# Designing a minibinder against a PucR-like helix-turn-helix protein

The target was a PucR-like helix-turn-helix protein from Anaeroplasma.

Target sequence: MKVLLIKNDFEDPEIILEVFKSLFKNMKSEIKGGYIAIYFTYDNNSDIIHILNALETELVGSIHAYISDERSEDRLSKEVDIAIRLMEELPIGVYGFKEALLKIKNIENKKEILNYILQGSGINETFILEFAENDLNVSQASKAMFIHRNTMIYKLNKLKANSQFDMTNFKDAYILYSLLENK

Starting binder: MNAKEYKEQVQAAEHLLALAEKLMENPGKVLEGAFETLRESTDPEEIEDAKRQIRLSVRAAKIYVRLAKREAQ

Structure prediction before any mutation:
Amino acid sequence: MKVLLIKNDFEDPEIILEVFKSLFKNMKSEIKGGYIAIYFTYDNNSDIIHILNALETELVGSIHAYISDERSEDRLSKEVDIAIRLMEELPIGVYGFKEALLKIKNIENKKEILNYILQGSGINETFILEFAENDLNVSQASKAMFIHRNTMIYKLNKLKANSQFDMTNFKDAYILYSLLENK
Amino acid sequence: MNAKEYKEQVQAAEHLLALAEKLMENPGKVLEGAFETLRESTDPEEIEDAKRQIRLSVRAAKIYVRLAKREAQ
Repeated sequence: MKVLLIKNDFEDPEIILEVFKSLFKNMKSEIKGGYIAIYFTYDNNSDIIHILNALETELVGSIHAYISDERSEDRLSKEVDIAIRLMEELPIGVYGFKEALLKIKNIENKKEILNYILQGSGINETFILEFAENDLNVSQASKAMFIHRNTMIYKLNKLKANSQFDMTNFKDAYILYSLLENK
Repeated sequence: MNAKEYKEQVQAAEHLLALAEKLMENPGKVLEGAFETLRESTDPEEIEDAKRQIRLSVRAAKIYVRLAKREAQ
């Protein structure tokens, strides 16, 4: 399941709901924290972005929105609260989770966000620091950290499955590293 | 505005509402080609036509909601 958050600056938010009602399967909506929250199932986020651009034109207004990746229902509940806070720190635009974290200069509650990303992976802050010190390289890091290669691969794959973060990808590793306190 | 002009505006709005109701009943079919074009095409004219179709669908929803609100009053 995914969520679309749109800053509720509109006289008639029902127009937004009507537009997405016919596109999204099993659509549910609420108002939360000054945002229209739309919960849905849909494959192509690019299609959603095109609708948001059309909304911007037809409503003669700027769209401030967040689009999640596919999440379990439990994770999505936590991500909505995080995303609303992130969106309040961002200039008007359309953002995903990683893009939001990259663009905010001073992220508040870093530990909460990091714990959310790492949930269920078996990866902790020390792991992130040491993996980064070993060039984001599984062979080098597993040797230096005294972790069997297969155990490390299992944890990295679980993180990727749960959060879509790939610690061997520089951008993803940079985001995780930036969320560490007192590094 | 005179009575003829008002009646013509009402008739135009009713026509757009009927079109909007058709679009909103089958959005997957109406917009499926537009989304596919935007994902696959490199022809600027095809891309702009697809974007226009999406904007028209949004405009229809806007009209539909506003007319529904007026009727409920």

All structures and effects described here came from computation, not from experiment.

## Helix 2 and its surroundings

The first candidate made the change F35→L in the binder's second helix, where phenylalanine lay against target L23, D47 and I51. The modelled interaction got stronger. Leucine kept those partners and added target H50, while binder L31 reached target I51, although binder M24 and P27 lost their contacts. The smaller side chain may have let the helix settle differently. This became the current lead.

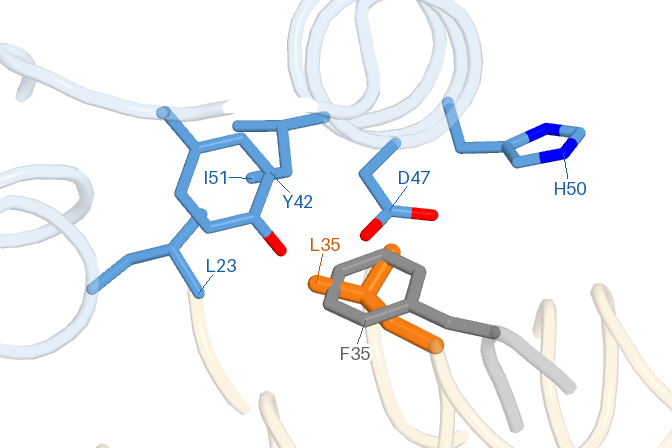
F35→L beside target L23, Y42, D47, H50 and I51, with the old side chain gray, the new one orange and target residues blue. In every panel, a dashed line is a polar contact in that particular model; the discussion ignores those that don't recur across predictions.

L16→D/A68→K altered two binder residues with no steady hold on the target. The pair was predicted to boost binding and was carried forward. Neither new residue made a lasting contact; elsewhere, binder Y64 gained target E18 and binder K62 lost target L59. These shifts offered no clear explanation.

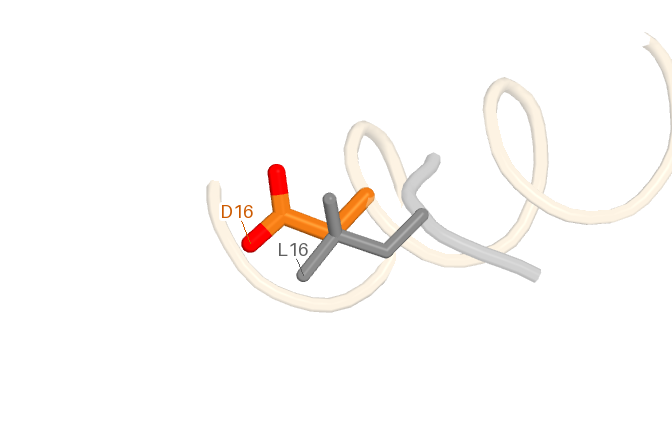
L16→D, with no target residue near enough to draw.

In L31→A/E32→L, the original leucine rested on target I51 and the glutamate only grazed target S22. The modelled interaction weakened. A31 lost touch with the target, L32 merely brushed target L23, and binder L35 let go of target L23 and I51. Lost hydrophobic packing was a plausible cause, though the changes were not tested separately.

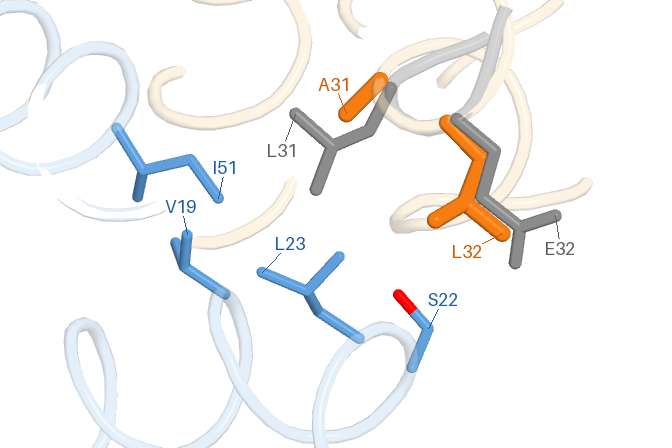
L31→A/E32→L near target V19, S22, L23 and I51.

L35→Y put a ring in place of the leucine contacting target L23, D47, H50 and I51. This was predicted to diminish binding. Tyrosine missed target H50 and binder L31 lost target I51, even as binder M24 and P27 regained contact. The pattern resembled the starting design, suggesting that a ring fitted less well here.

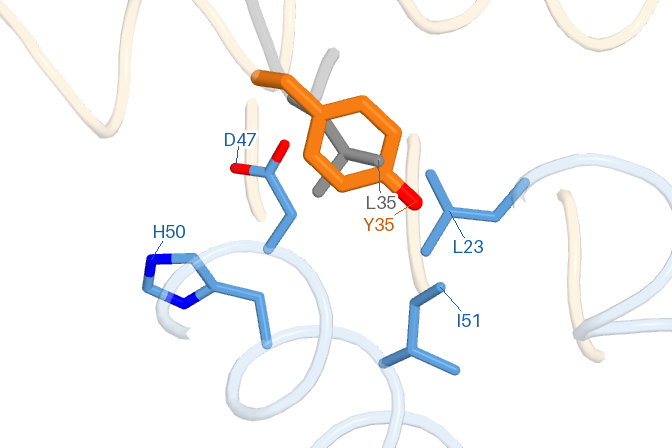
L35→Y among target L23, D47, H50 and I51.

The next candidate, L35→R, gave that same leucine site a positive charge. The modelled interaction became much weaker, and no reliable binding arrangement emerged. Target D47 offered an opposite charge, but a long, charged side chain was probably hard to accommodate beside target L23 and I51.

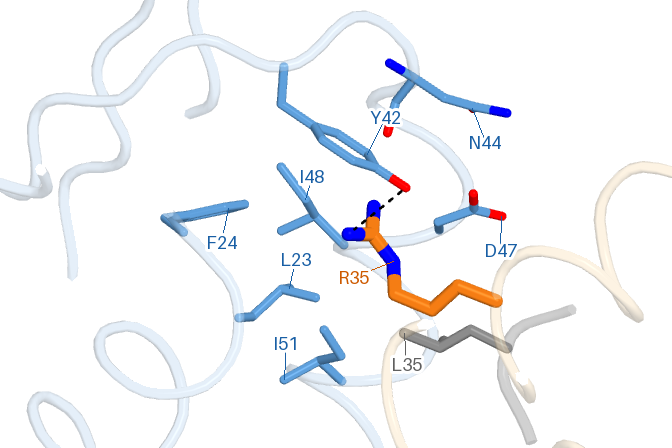
L35→R near target L23, F24, Y42, N44, D47, I48 and I51.

## Contacts from helices 2 and 3

E32→S/V65→A shortened both the glutamate skimming target S22 and a helix 3 valine nestled against target E14, I15 and E18. Predicted binding fell sharply. A65 no longer reached target E18, and binder R66 and K69 lost their salt bridges to target D12, although binder K68 formed one with target E18. Trimming the valine may have loosened this end of the interface, but its role was not isolated.

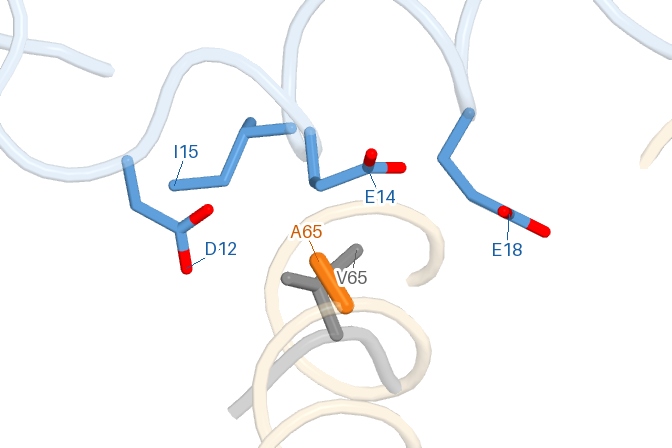
V65→A facing target D12, E14, I15 and E18.

With L35→Q, a neutral amide replaced the leucine lying on target L23, D47, H50 and I51. The modelled interaction was far weaker, with no dependable placement of the binder. Losing hydrophobic contact may have been costly in this lead, though there was no trustworthy structure to confirm it.

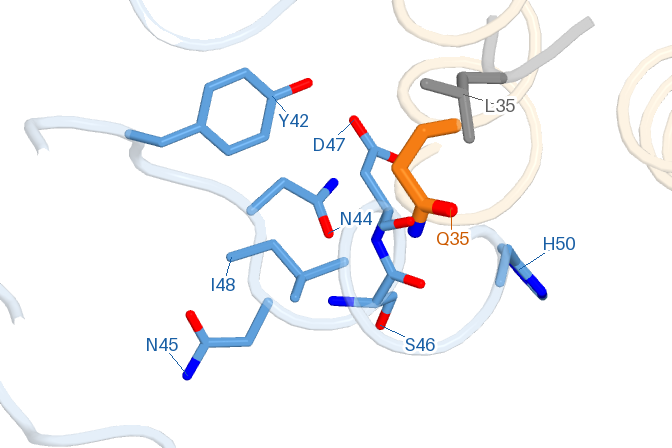
L35→Q overlaid on the earlier design's pose, near target Y42, N44, D47, I48 and H50.

L35→F/K68→A restored two starting residues, replacing that leucine and a lysine without a steady partner. Together they were predicted to diminish binding. Phenylalanine touched the same target residues as leucine, but binder L31 again lost target I51. That agreed with the first candidate's preference for leucine, although losing the lysine could also have mattered.

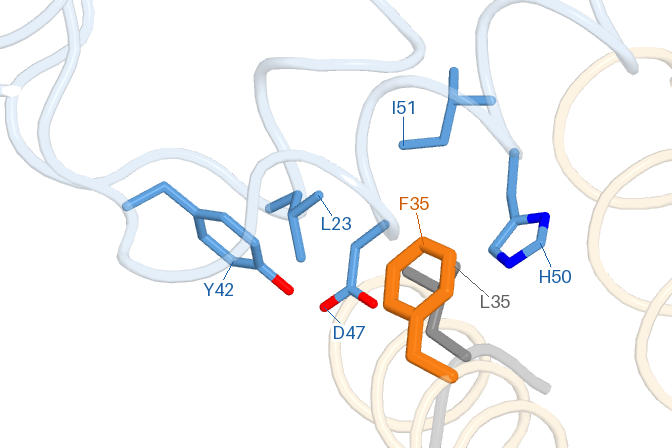
L35→F beside target L23, Y42, D47, H50 and I51.

Both parts of A61→P/R66→L fell in helix 3, where alanine touched target E18 and arginine formed a salt bridge with target D12. The modelled interaction got much weaker. P61 added target V19, but L66 found no partner, binder L35 and I54 lost target I51, and binder K62 lost its hydrogen bond to the backbone of target E58. Proline may have distorted the helix, and the missing charge pair could have contributed.

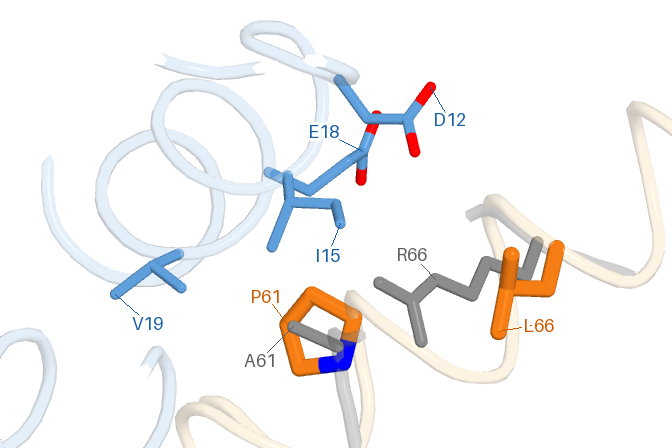
A61→P/R66→L near target D12, I15, E18 and V19.

P27→M replaced a helix 2 proline that had no steady target contact in the current lead. It was predicted to boost binding greatly. Methionine lay across target V19 and S22, while binder M24 regained target E18 and binder L31 shifted from target I51 to L23. Binder L35 also released target I51. The long, flexible, nonpolar side chain probably covered surface that proline could not, and removing proline may have helped the helix. This became the current lead.

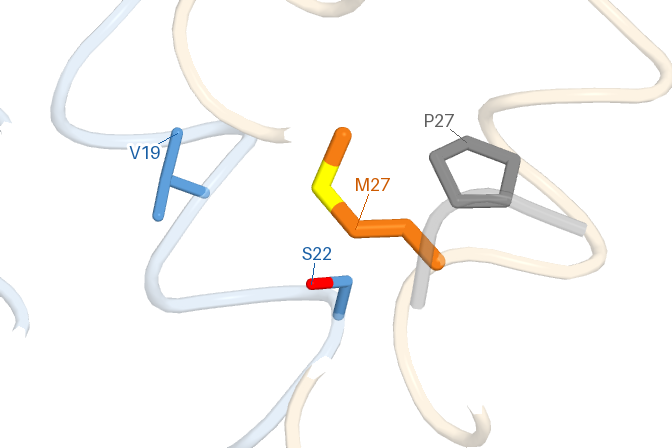
P27→M next to target V19 and S22.

L38→I/K69→L changed a leucine resting on target H50 and a lysine forming salt bridges with target D12 and E14. Predicted binding dropped steeply, and the binder could not be placed with confidence. Leucine cannot pair with acids, and isoleucine's branch near the backbone is less favorable in a helix, so either change could have been responsible.

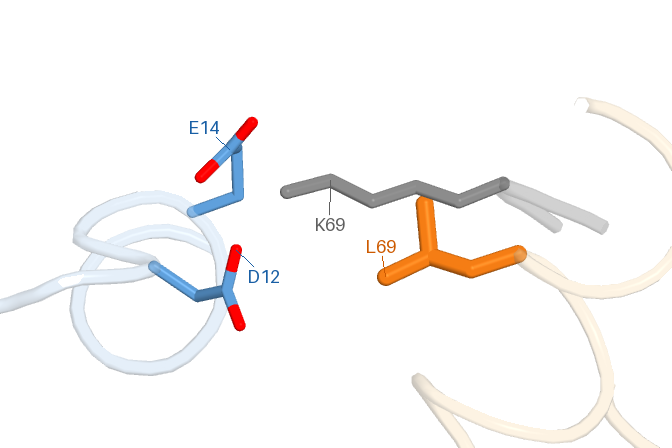
K69→L overlaid on the earlier design's pose, beside target D12 and E14.

## Around target E58 and D47

R59→F exchanged an arginine paired with target E58 for an aromatic ring. The modelled interaction was essentially unchanged. Phenylalanine made only glancing contact with that glutamate, suggesting that the salt bridge contributed little, perhaps because water competed for it. The arginine stayed.

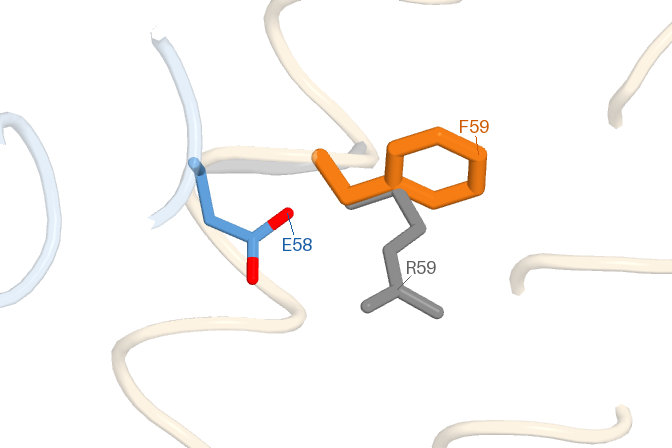
R59→F beside target E58.

L35→N placed a short amide where leucine now touched target L23, D47 and H50. Predicted binding held about level, and leucine was retained. Asparagine contacted only target D47, while binder I54 picked up target H50. Given the glutamine result, this tolerance was surprising. Binder M27 may have made position 35 less critical, or the shorter amide may have been easier to accommodate.

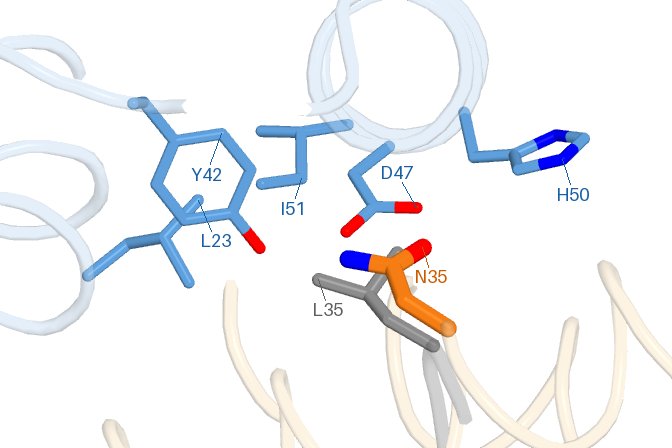
L35→N among target L23, Y42, D47, H50 and I51.

V65→I enlarged the valine sitting on target E14 and I15. It made little difference to the modelled interaction. Isoleucine also reached target E18, but valine apparently supplied enough packing already and was kept.

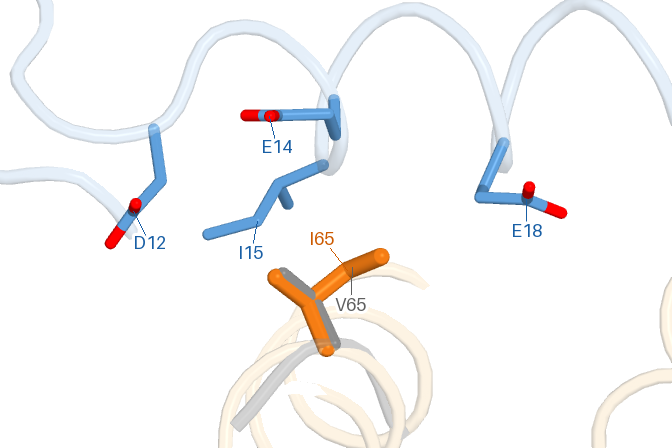
V65→I facing target D12, E14, I15 and E18.

R39→Q removed the charge from an arginine that leaned on target D47 and formed a salt bridge with it. The prediction for binding barely moved, so the change was not adopted. Glutamine hydrogen-bonded to the same aspartate, which seemed an adequate substitute even though binder L31 lost target L23.

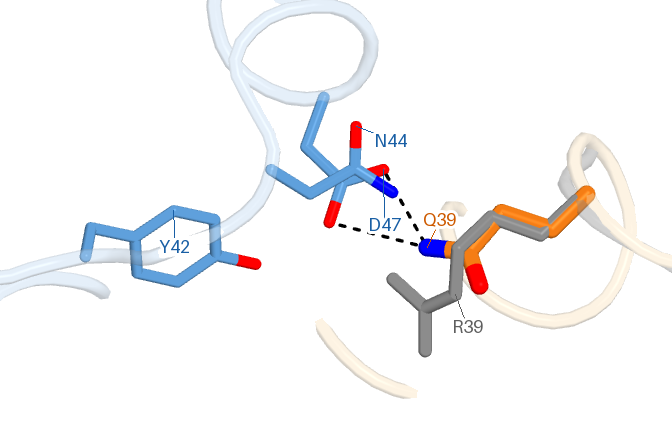
R39→Q near target Y42, N44 and D47.

## Around target D12, I15 and S22

K69→R swapped the basic residue bridging target D12 and E14 for another. The modelled interaction stayed about the same. Arginine preserved both salt bridges and added packing against target D12, so either positive side chain appeared to serve. Lysine remained in the lead.

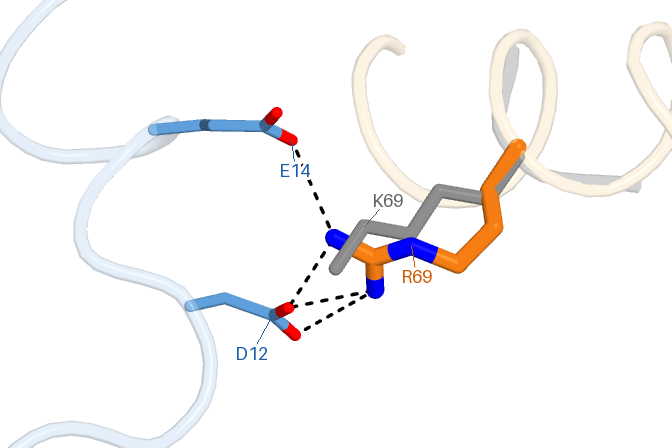
K69→R beside target D12 and E14.

K62→M replaced a lysine that lay along target I15 and L59 and hydrogen-bonded to the backbone of target E58. Predicted binding was comparable, and the lead stood. Methionine lost the hydrogen bond but nestled against all three residues, suggesting that the nonpolar stem of lysine did much of the work.

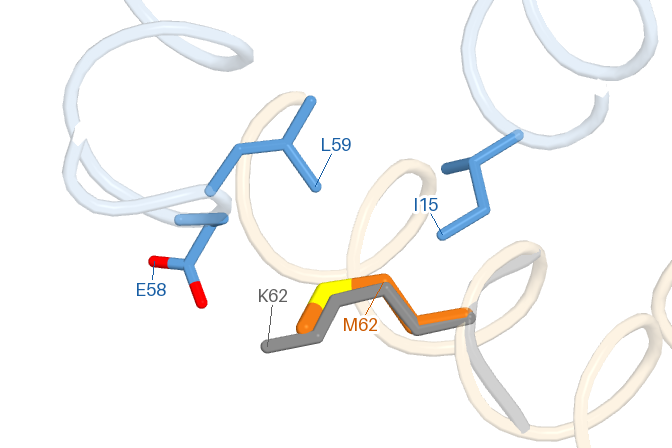
K62→M against target I15, E58 and L59.

E32→R reversed the charge of a glutamate that just brushed target L23. The modelled interaction neither strengthened nor weakened appreciably, and glutamate was kept. Arginine only skimmed target S22 and L23, as might be expected at the rim of an interface.

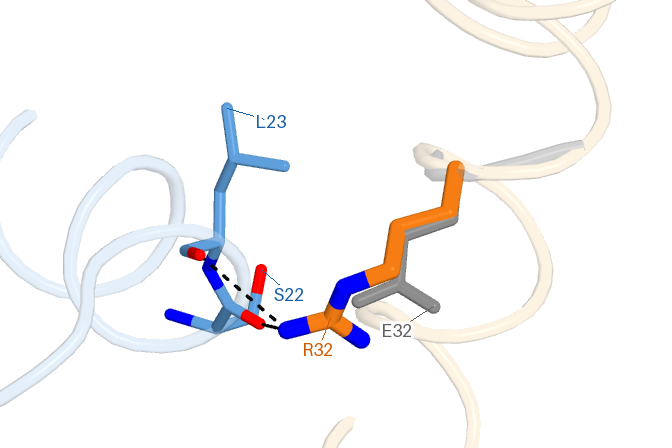
E32→R near target S22 and L23.

## The whole interface

The best design overall carried F35→L, L16→D/A68→K and P27→M. Its modelled interaction was far stronger than that of the starting binder, and its interface was predicted with confidence.

Final binder: MNAKEYKEQVQAAEHDLALAEKLMENMGKVLEGALETLRESTDPEEIEDAKRQIRLSVRAAKIYVRLKKREAQ

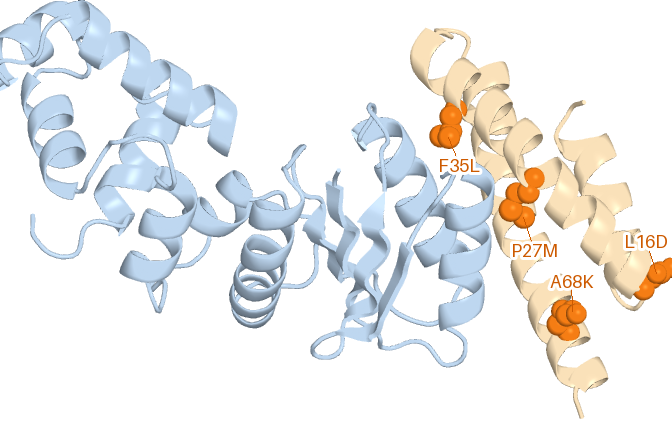
The final complex, with the target pale blue, the binder pale orange and side chains that differ from the start as orange spheres.

The predictions favored nonpolar side chains along helix 2: methionine at binder position 27 over target V19 and S22, with leucines at 31, 35 and 38 covering target L23 and H50. Position 35 had the clearest size preference, with leucine ahead of aromatic rings. Arginine and glutamine fared badly there, although asparagine was tolerated once M27 was present.

On helix 3, binder I54, R55 and V58 covered the region around target A54, but were never varied. The predictions supported a long side chain at 62 against target I15 and L59, valine or isoleucine at 65, and a positive charge at 69 facing target D12 and E14. The salt bridges from binder 39 and 59 were each replaceable, and charge at 32 mattered little.

The predictions argued against shrinking binder 31 or 65 to alanine, placing proline at 61, putting isoleucine at 38, and removing the charge at 66 or 69. Each of those warnings came from a paired change, so the individual costs remained uncertain.